# Fitting a Helix and a Loop to a Protease Surface

## The starting interface

The target is a protease from a Chlorobiota bacterium, and the binder is a minibinder of 67 residues.

Target sequence: MIEYHSTVVVFVASGTEEMEAIIISDMLRRAGINVIIAGEYEIITASRGVKFLPDVTFEHILEDEEYLAMIFPGGSRASETFCNHPHIEKLLRTHIKRNAIVGAMCASPAIFVAYDLVPSTTAMTSHPDIQHIISKKYNYMDEKVVIDGNIITCQGAGTSFDFAFALIEILANSKIAATIAKDIQY

Starting binder sequence: SNRMPAAAFFVELKRSKTLEEKKAIVLLYMESNKDKPKAKERARKVIRDAFPGTETADALLQVVDDF

The binding changes described here are inferred from how a structure prediction model rates the interface of each variant; structures and outcomes alike are computed, not measured.

The binder lies against target loops around Y4, V56, L62 and Y67, and against the target strand residue I36. Its leading loop supplies N2, which hydrogen-bonds to H5 and to the backbone of Y4 and H5, along with M4 and P5, which pack on Y4. In the binder's first helix, A7 packs on I36, V56 and H60, F10 on V56, and A8 and E12 on Y4, while the backbone of A6 hydrogen-bonds to E65. From the third helix, R42 packs on L62 and forms salt bridges with D64 and E65. One pairing looks unfavorable: binder R15 sits near target R29, a like charge.

Each trial below is compared with the current lead, the best design so far, which at first is the starting design.

## Along the first helix

Trial 1 combines S1→L, A7→T, V11→H and E12→W. The predicted affinity conferred by this set trails that of the current lead by a wide margin, so the lead stays as it was. In the lead, A7 packs on I36, V56 and H60, and E12 on Y4, while S1 and V11 make only slight contact. With all four replacements, the model no longer settles on a placement for the binder, so there are no reliable new contacts to compare. The failure belongs to the set; no single replacement can be blamed.

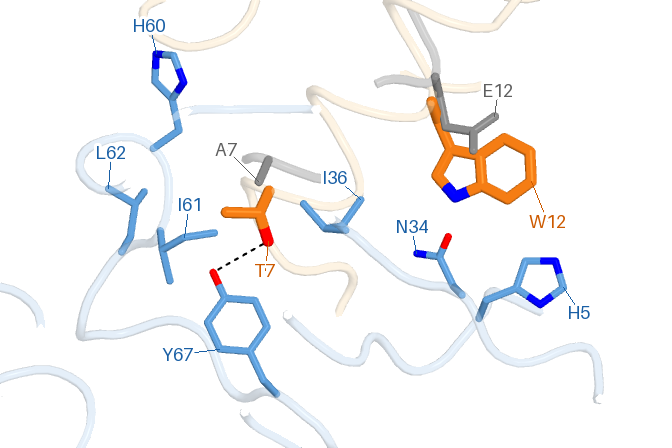
Binder replacements A7→T and E12→W, with the old side chains in gray, the new ones in orange and target residues including I36, H60 and Y67 in blue. Only one of the repeated predictions is pictured each time, with dashes for its possible hydrogen bonds; only those that persist from model to model count as bonds in the text.

Trial 2 examines A7→S, A8→H, F10→E and R15→H together. Predicted binding is strongly diminished by them, and the lead is kept. Several contacts look respectable: S7 gains a hydrogen bond to Y67 but loses H60, H8 touches both Y4 and N34, and E10 adds a hydrogen bond to H60 while still packing on V56. H15 removes the like charge near R29. One plausible cost is polarity, since the set puts polar or charged side chains where A7 and F10 had met nonpolar I36 and V56.

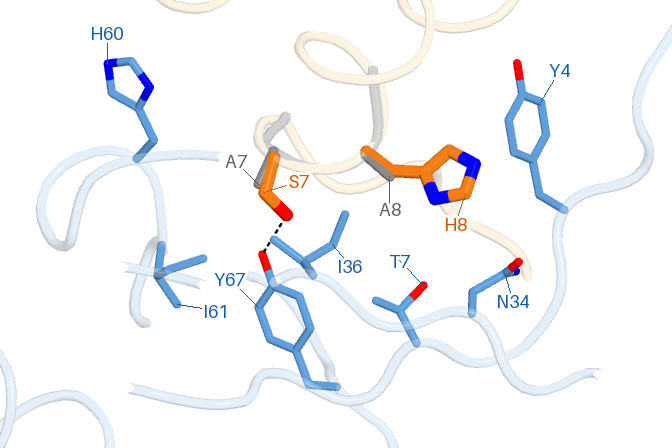
Binder replacements A7→S and A8→H, shown with target residues including Y4, N34, I36 and Y67.

## The leading loop and Y4

Trial 3 is a single replacement, M4→A. The thing to know about it is that it weakens the predicted interaction with the target, and M4 is retained. Both side chains pack on Y4, but alanine is much smaller, and E12 of the binder also loses its packing on Y4. The likely reason is that alanine offers less nonpolar surface to the tyrosine.

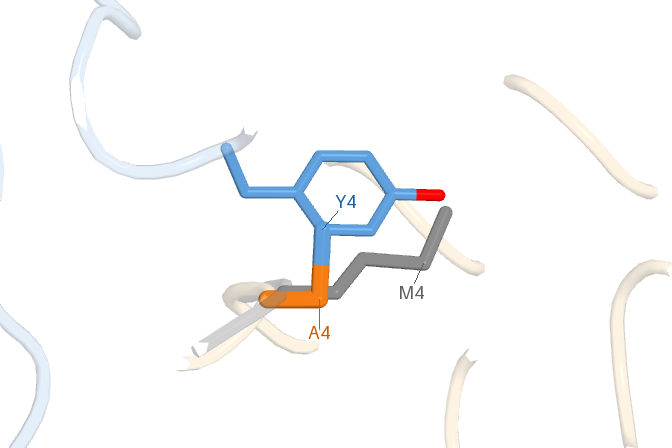
Binder replacement M4→A beside target residue Y4.

Trial 4 pairs P5→L with A8→E. The change seems to help, by the model's estimate, and both replacements carry forward in a new lead. P5 had packed on Y4 and Y67; L5 instead reaches T7, E65 and Y67. A8 had only packed on Y4, whereas E8 packs on Y4 and I36 and hydrogen-bonds to T7. Elsewhere, A6 now packs on L62, K36 forms a salt bridge with D64, and D49 hydrogen-bonds to H60, while R42 gives up its salt bridge with E65. The added contacts may explain the gain, but the trial cannot divide it between the two positions.

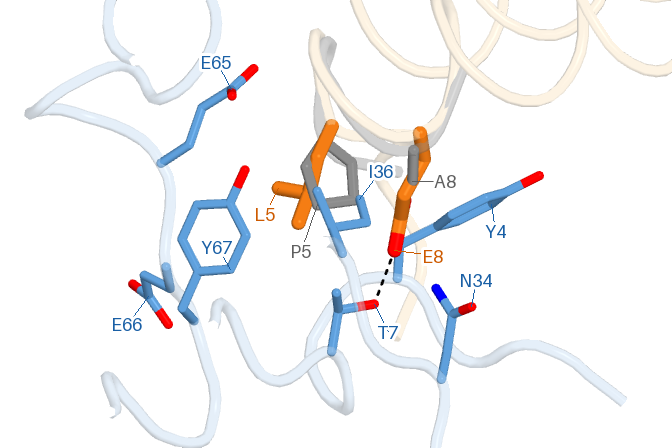
Binder replacements P5→L and A8→E, shown with target residues including Y4, T7, I36, E65 and Y67.

## The H60 and L62 side

Trial 5 makes one replacement, A6→L. Its predicted affinity exceeds that of the current lead, and L6 is carried forward. A6 packs on L62, and its backbone hydrogen-bonds to E65. L6 keeps both interactions and adds packing on H60. The larger nonpolar side chain probably covers more of this patch, and here the credit belongs to one residue.

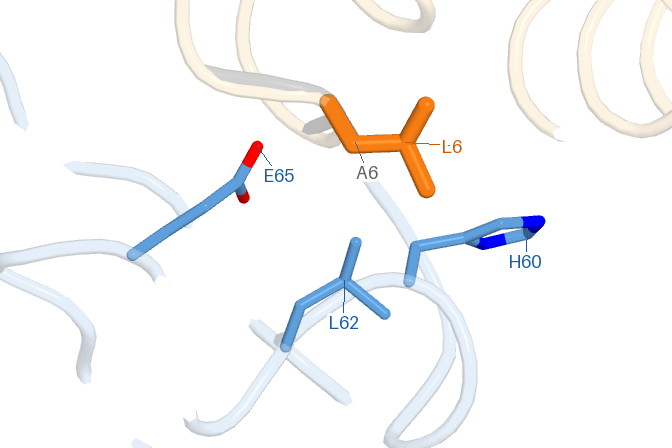
Binder replacement A6→L, shown with target residues H60, L62 and E65.

Trial 6 examines F10→V, S32→T, K36→N and P37→G. Predicted binding is enhanced by the set, and all four enter the new lead. V10 keeps the packing of F10 on V56 and H60 with a smaller side chain. Positions 32 and 37 touch nothing on the target before or after. N36 gives up the salt bridge that K36 made with D64, and D49 loses its contacts with H60. In return, E8 gains a hydrogen bond to N34, and K14 gains one to the backbone of D55. These gains may outweigh the losses, though no single replacement can claim the improvement.

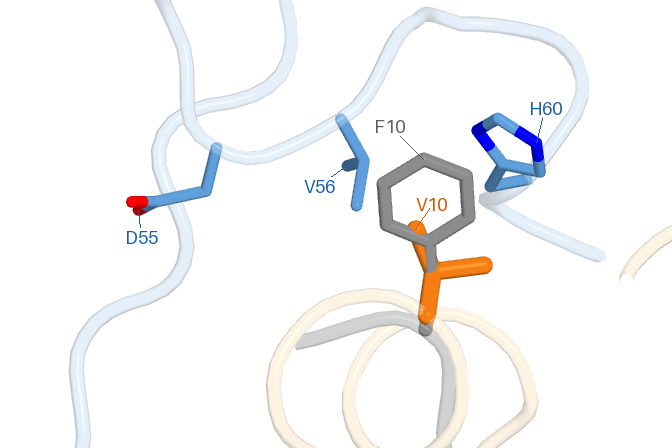
Binder replacement F10→V, shown with target residues D55, V56 and H60.

## Positions 6 to 8 over the strand

Trial 7 joins L6→K and E8→T. The thing to know about this pair is that it greatly weakens the predicted interaction, so L6 and E8 stay. K6 retains every listed contact of L6: packing on H60 and L62, and the backbone hydrogen bond to E65. T8 still packs on Y4 but loses the hydrogen bonds of E8 to T7 and N34, and K45 of the binder loses its salt bridge with E59. Those lost polar contacts are a likely part of the cost, although the share of each replacement is unknown.

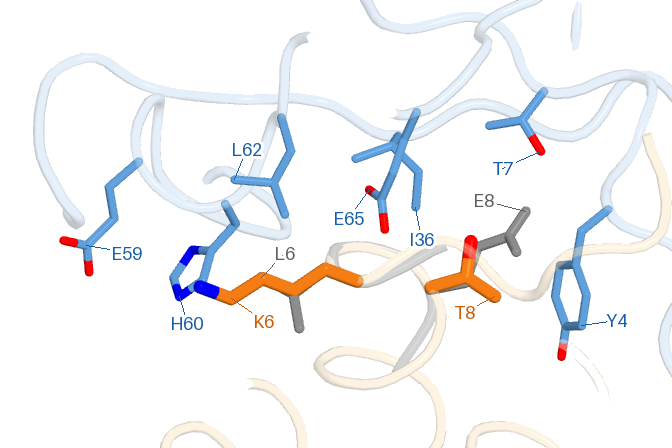
Binder replacements L6→K and E8→T, shown with target residues including Y4, T7, H60, L62 and E65.

Trial 8 brings together A7→F and E8→A. The change seems to hurt badly in the prediction, and the lead is unchanged. F7 packs on T7 and Y67 as well as on the I36 and V56 that A7 already touches. A8, however, loses the packing on Y4 and both hydrogen bonds of E8, keeping only a slight touch on I2. L5 also loses T7, and V11 loses D55. The wider reach of F7 evidently does not make up for this in the model, but the pair leaves open which position matters more.

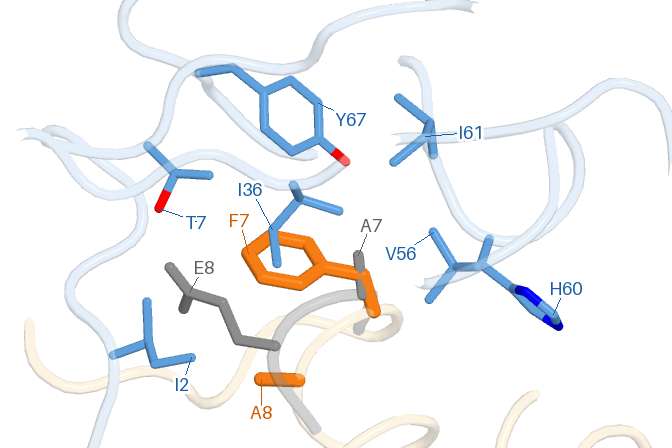
Binder replacements A7→F and E8→A, shown with target residues including I2, T7, I36, V56 and Y67.

## From the loop to the third helix

Trial 9 combines M4→I and R42→T. The predicted affinity of this pair trails that of the current lead, and neither is adopted. I4 packs on I2 as well as Y4, so the loop keeps its nonpolar contact. T42 touches nothing steadily, whereas R42 packs on L62 and pairs with D64. E8 also loses its hydrogen bond to N34. The missing charge pairing with D64 is a reasonable suspect, but the effect of I4 is not isolated.

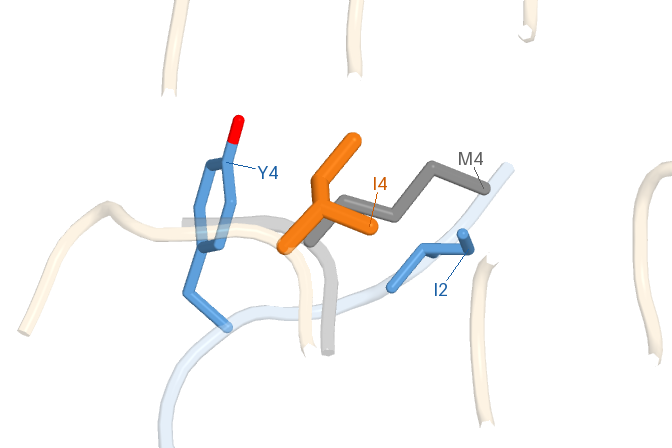
Binder replacement M4→I, shown with target residues I2 and Y4.

Trial 10 examines L5→F, V10→T, V11→I and R42→G. Predicted binding is diminished sharply, and the lead carries on without them. F5 exchanges T7 for H5 and E66 while keeping E65 and Y67. T10 still packs on V56 and H60, and I11 adds I36 and V56 to D55. G42 has no side chain with which to replace R42's contacts with L62 and D64, and the hydrogen bonds from E8 to N34 and from K14 to the backbone of D55 disappear. Lost polar contacts may outweigh the added packing.

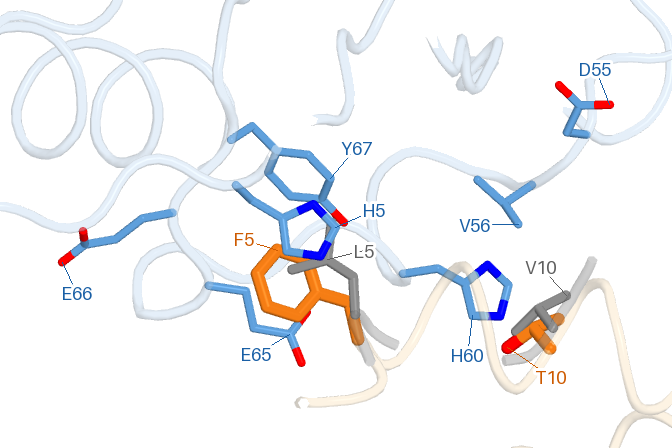
Binder replacements L5→F and V10→T, shown with target residues including H5, V56, H60, E65 and Y67.

Trial 11 pairs E8→F with R42→H. The thing to know about the pair is that it weakens the predicted interaction, so E8 and R42 remain. F8 packs on I2, T7 and I36, but cannot replace the side-chain hydrogen bonds of E8 to T7 and N34. H42 still packs on L62 without the salt bridge to D64. Both positions exchange polar or charged contacts for packing, which may explain the decline.

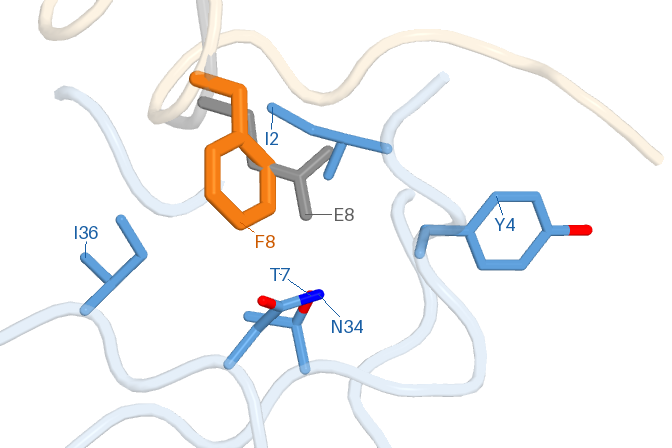
Binder replacement E8→F, shown with target residues I2, Y4, T7, N34 and I36.

## The face over I36 and D55

Trial 12 groups R3→K, A7→I, V11→F and L28→Y. The change seems to hurt, and the predicted loss is large; the lead stands. K3 touches Y4 as slightly as R3 did. I7 spreads over I36, V56, H60, I61 and Y67, F11 adds I36 to D55, and Y28 packs on Y4 where L28 barely reached it. Yet L5 loses T7, and E8 loses its hydrogen bond to N34. The bulkier side chains may disturb these neighboring contacts, but the set does not show which one is responsible.

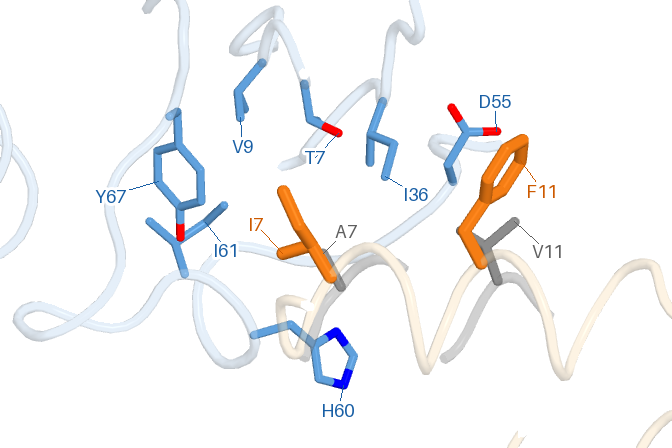
Binder replacements A7→I and V11→F, shown with target residues including I36, D55, H60, I61 and Y67.

## Position 6 and its surroundings

Trial 13 combines L6→M and K14→D. The predicted affinity trails that of the current lead, and both original residues are kept. M6 preserves the listed contacts of L6 with H60, L62 and E65. D14 loses the hydrogen bond K14 makes to the backbone of D55, and K45 loses its salt bridge with E59. Placing a negative charge near D55 is probably unfavorable, though methionine's own effect remains unclear.

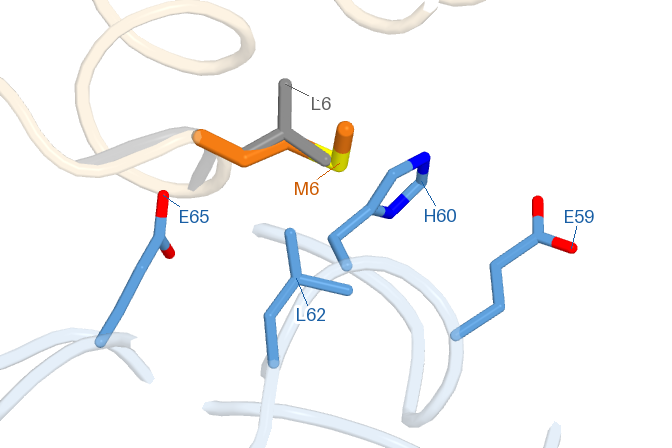
Binder replacement L6→M, shown with target residues E59, H60, L62 and E65.

Trial 14 examines L6→Q alone. Predicted binding is diminished by it, and L6 stays in the lead. Q6 keeps its packing on L62 and its backbone hydrogen bond to E65, but loses H60. A polar side chain probably suits this largely packing role less well than leucine.

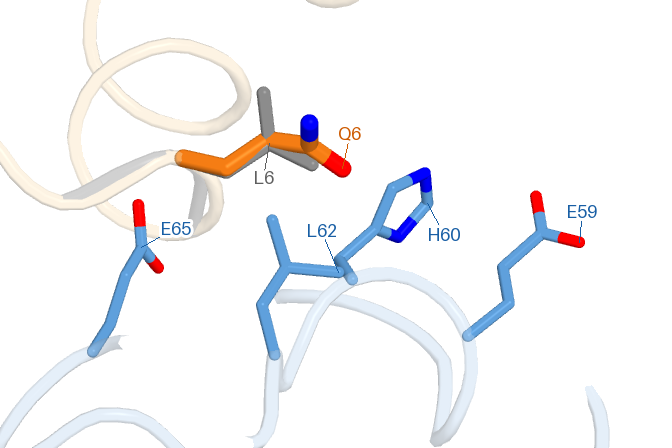
Binder replacement L6→Q, shown with target residues E59, H60, L62 and E65.

## The I36 and Y67 surface

Trial 15 tests A7→F by itself. The thing to know about this replacement is that it weakens the predicted interaction severely, so A7 is retained. F7 packs on T7, I36, V56 and Y67, more of the target than A7 touches. At the same time, L5 loses T7 and Y67, and E8 loses its hydrogen bond to T7. Phenylalanine's bulk probably displaces these neighbors, so its own added contacts come at their expense.

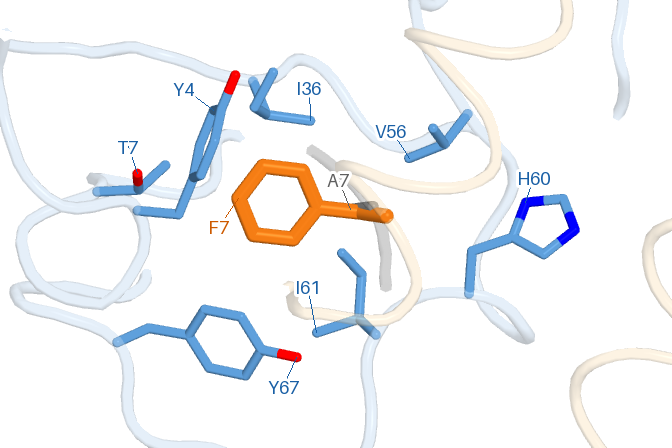
Binder replacement A7→F, shown with target residues including Y4, T7, I36, V56 and Y67.

Trial 16 assembles S1→I, L5→V, A7→F and L28→F. The change seems to hurt, again by a large predicted margin, and none of it is carried forward. I1 makes no steady contact, just like S1, and F28 loses the slight touch of L28 on Y4. F7 reaches T7, I36, V56, I61 and Y67, while the smaller V5 keeps only E65. R3 gains a salt bridge with E65, but E8 loses N34 and V11 loses D55. Crowding by F7 is again a plausible cause, with the other contributions unresolved.

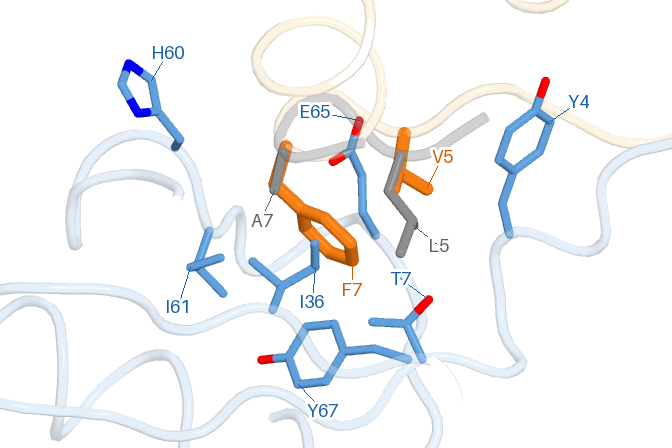
Binder replacements A7→F and L5→V, shown with target residues including T7, I36, I61, E65 and Y67.

Trial 17 pairs L5→H with D49→N. The predicted affinity conferred by the pair trails that of the current lead, which keeps L5 and D49. H5 of the binder packs on E65, E66 and Y67 and hydrogen-bonds to the backbone of E66, but loses T7. N49 removes a like charge near E59, yet K45 loses its salt bridge with E59, and E8 its hydrogen bond to N34. These losses may outweigh the local gains.

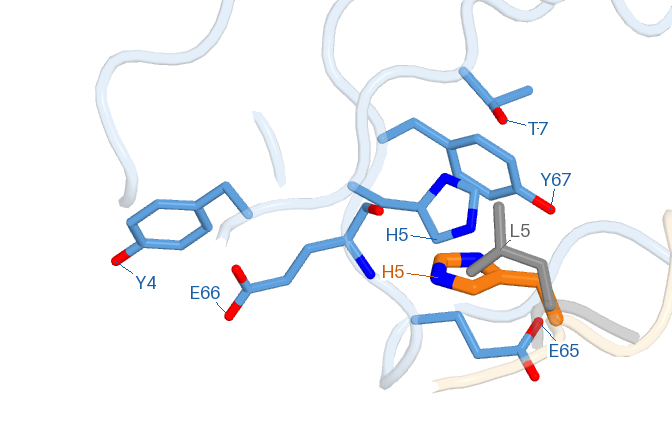
Binder replacement L5→H, shown with target residues including H5, T7, E65, E66 and Y67.

## The finished interface

The best design overall is the lead established in trial 6, with P5→L, A8→E, A6→L, F10→V, S32→T, K36→N and P37→G. It is predicted to bind far better than the starting design, and its modelled interface is confident, although whether it really binds is unknown.

Final binder sequence: SNRMLLAEFVVELKRSKTLEEKKAIVLLYMETNKDNGKAKERARKVIRDAFPGTETADALLQVVDDF

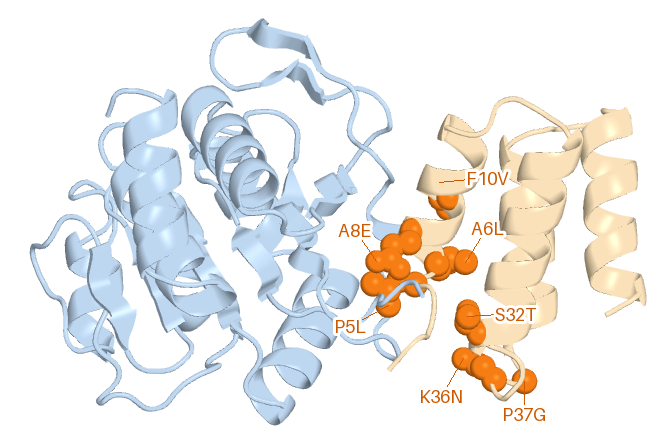
The whole final complex, with the target in pale blue, the binder in pale orange and the side chains that differ from the start as orange spheres.

## What this target wants from a binder

The predictions favor a nonpolar leading loop and first helix, framed by a few well-placed polar contacts. At position 4, methionine against target Y4 is favored over alanine; isoleucine was tried only alongside the loss of R42. At position 5, leucine serves T7, E65 and Y67 in the best design, but every replacement there came with others, so its separate value is uncertain.

Position 6 gives a clearer lesson: leucine is favored over both alanine and glutamine against H60 and L62. Lysine and methionine also appear in weaker designs, but never alone. Position 7 favors small, nonpolar alanine beside I36 and V56. Phenylalanine alone is predicted to be much worse despite touching more of the target, so more contact at one residue is not a sufficient goal.

Glutamate at position 8 is worth keeping for its hydrogen bonds to T7 and N34, and valine at position 10 for its packing on V56 and H60, though both arrived with other replacements. The same caution covers K14 at the backbone of D55, R42 with L62 and D64, and K45 with E59: designs that lose these contacts tend to fare worse in the predictions, but other changes always accompany the loss.

What to avoid, then, is bulk at position 7, a polar glutamine at position 6, and a trimmed side chain at position 4. More tentatively, the predictions also advise against trading the polar contacts of E8 and R42 for packing alone.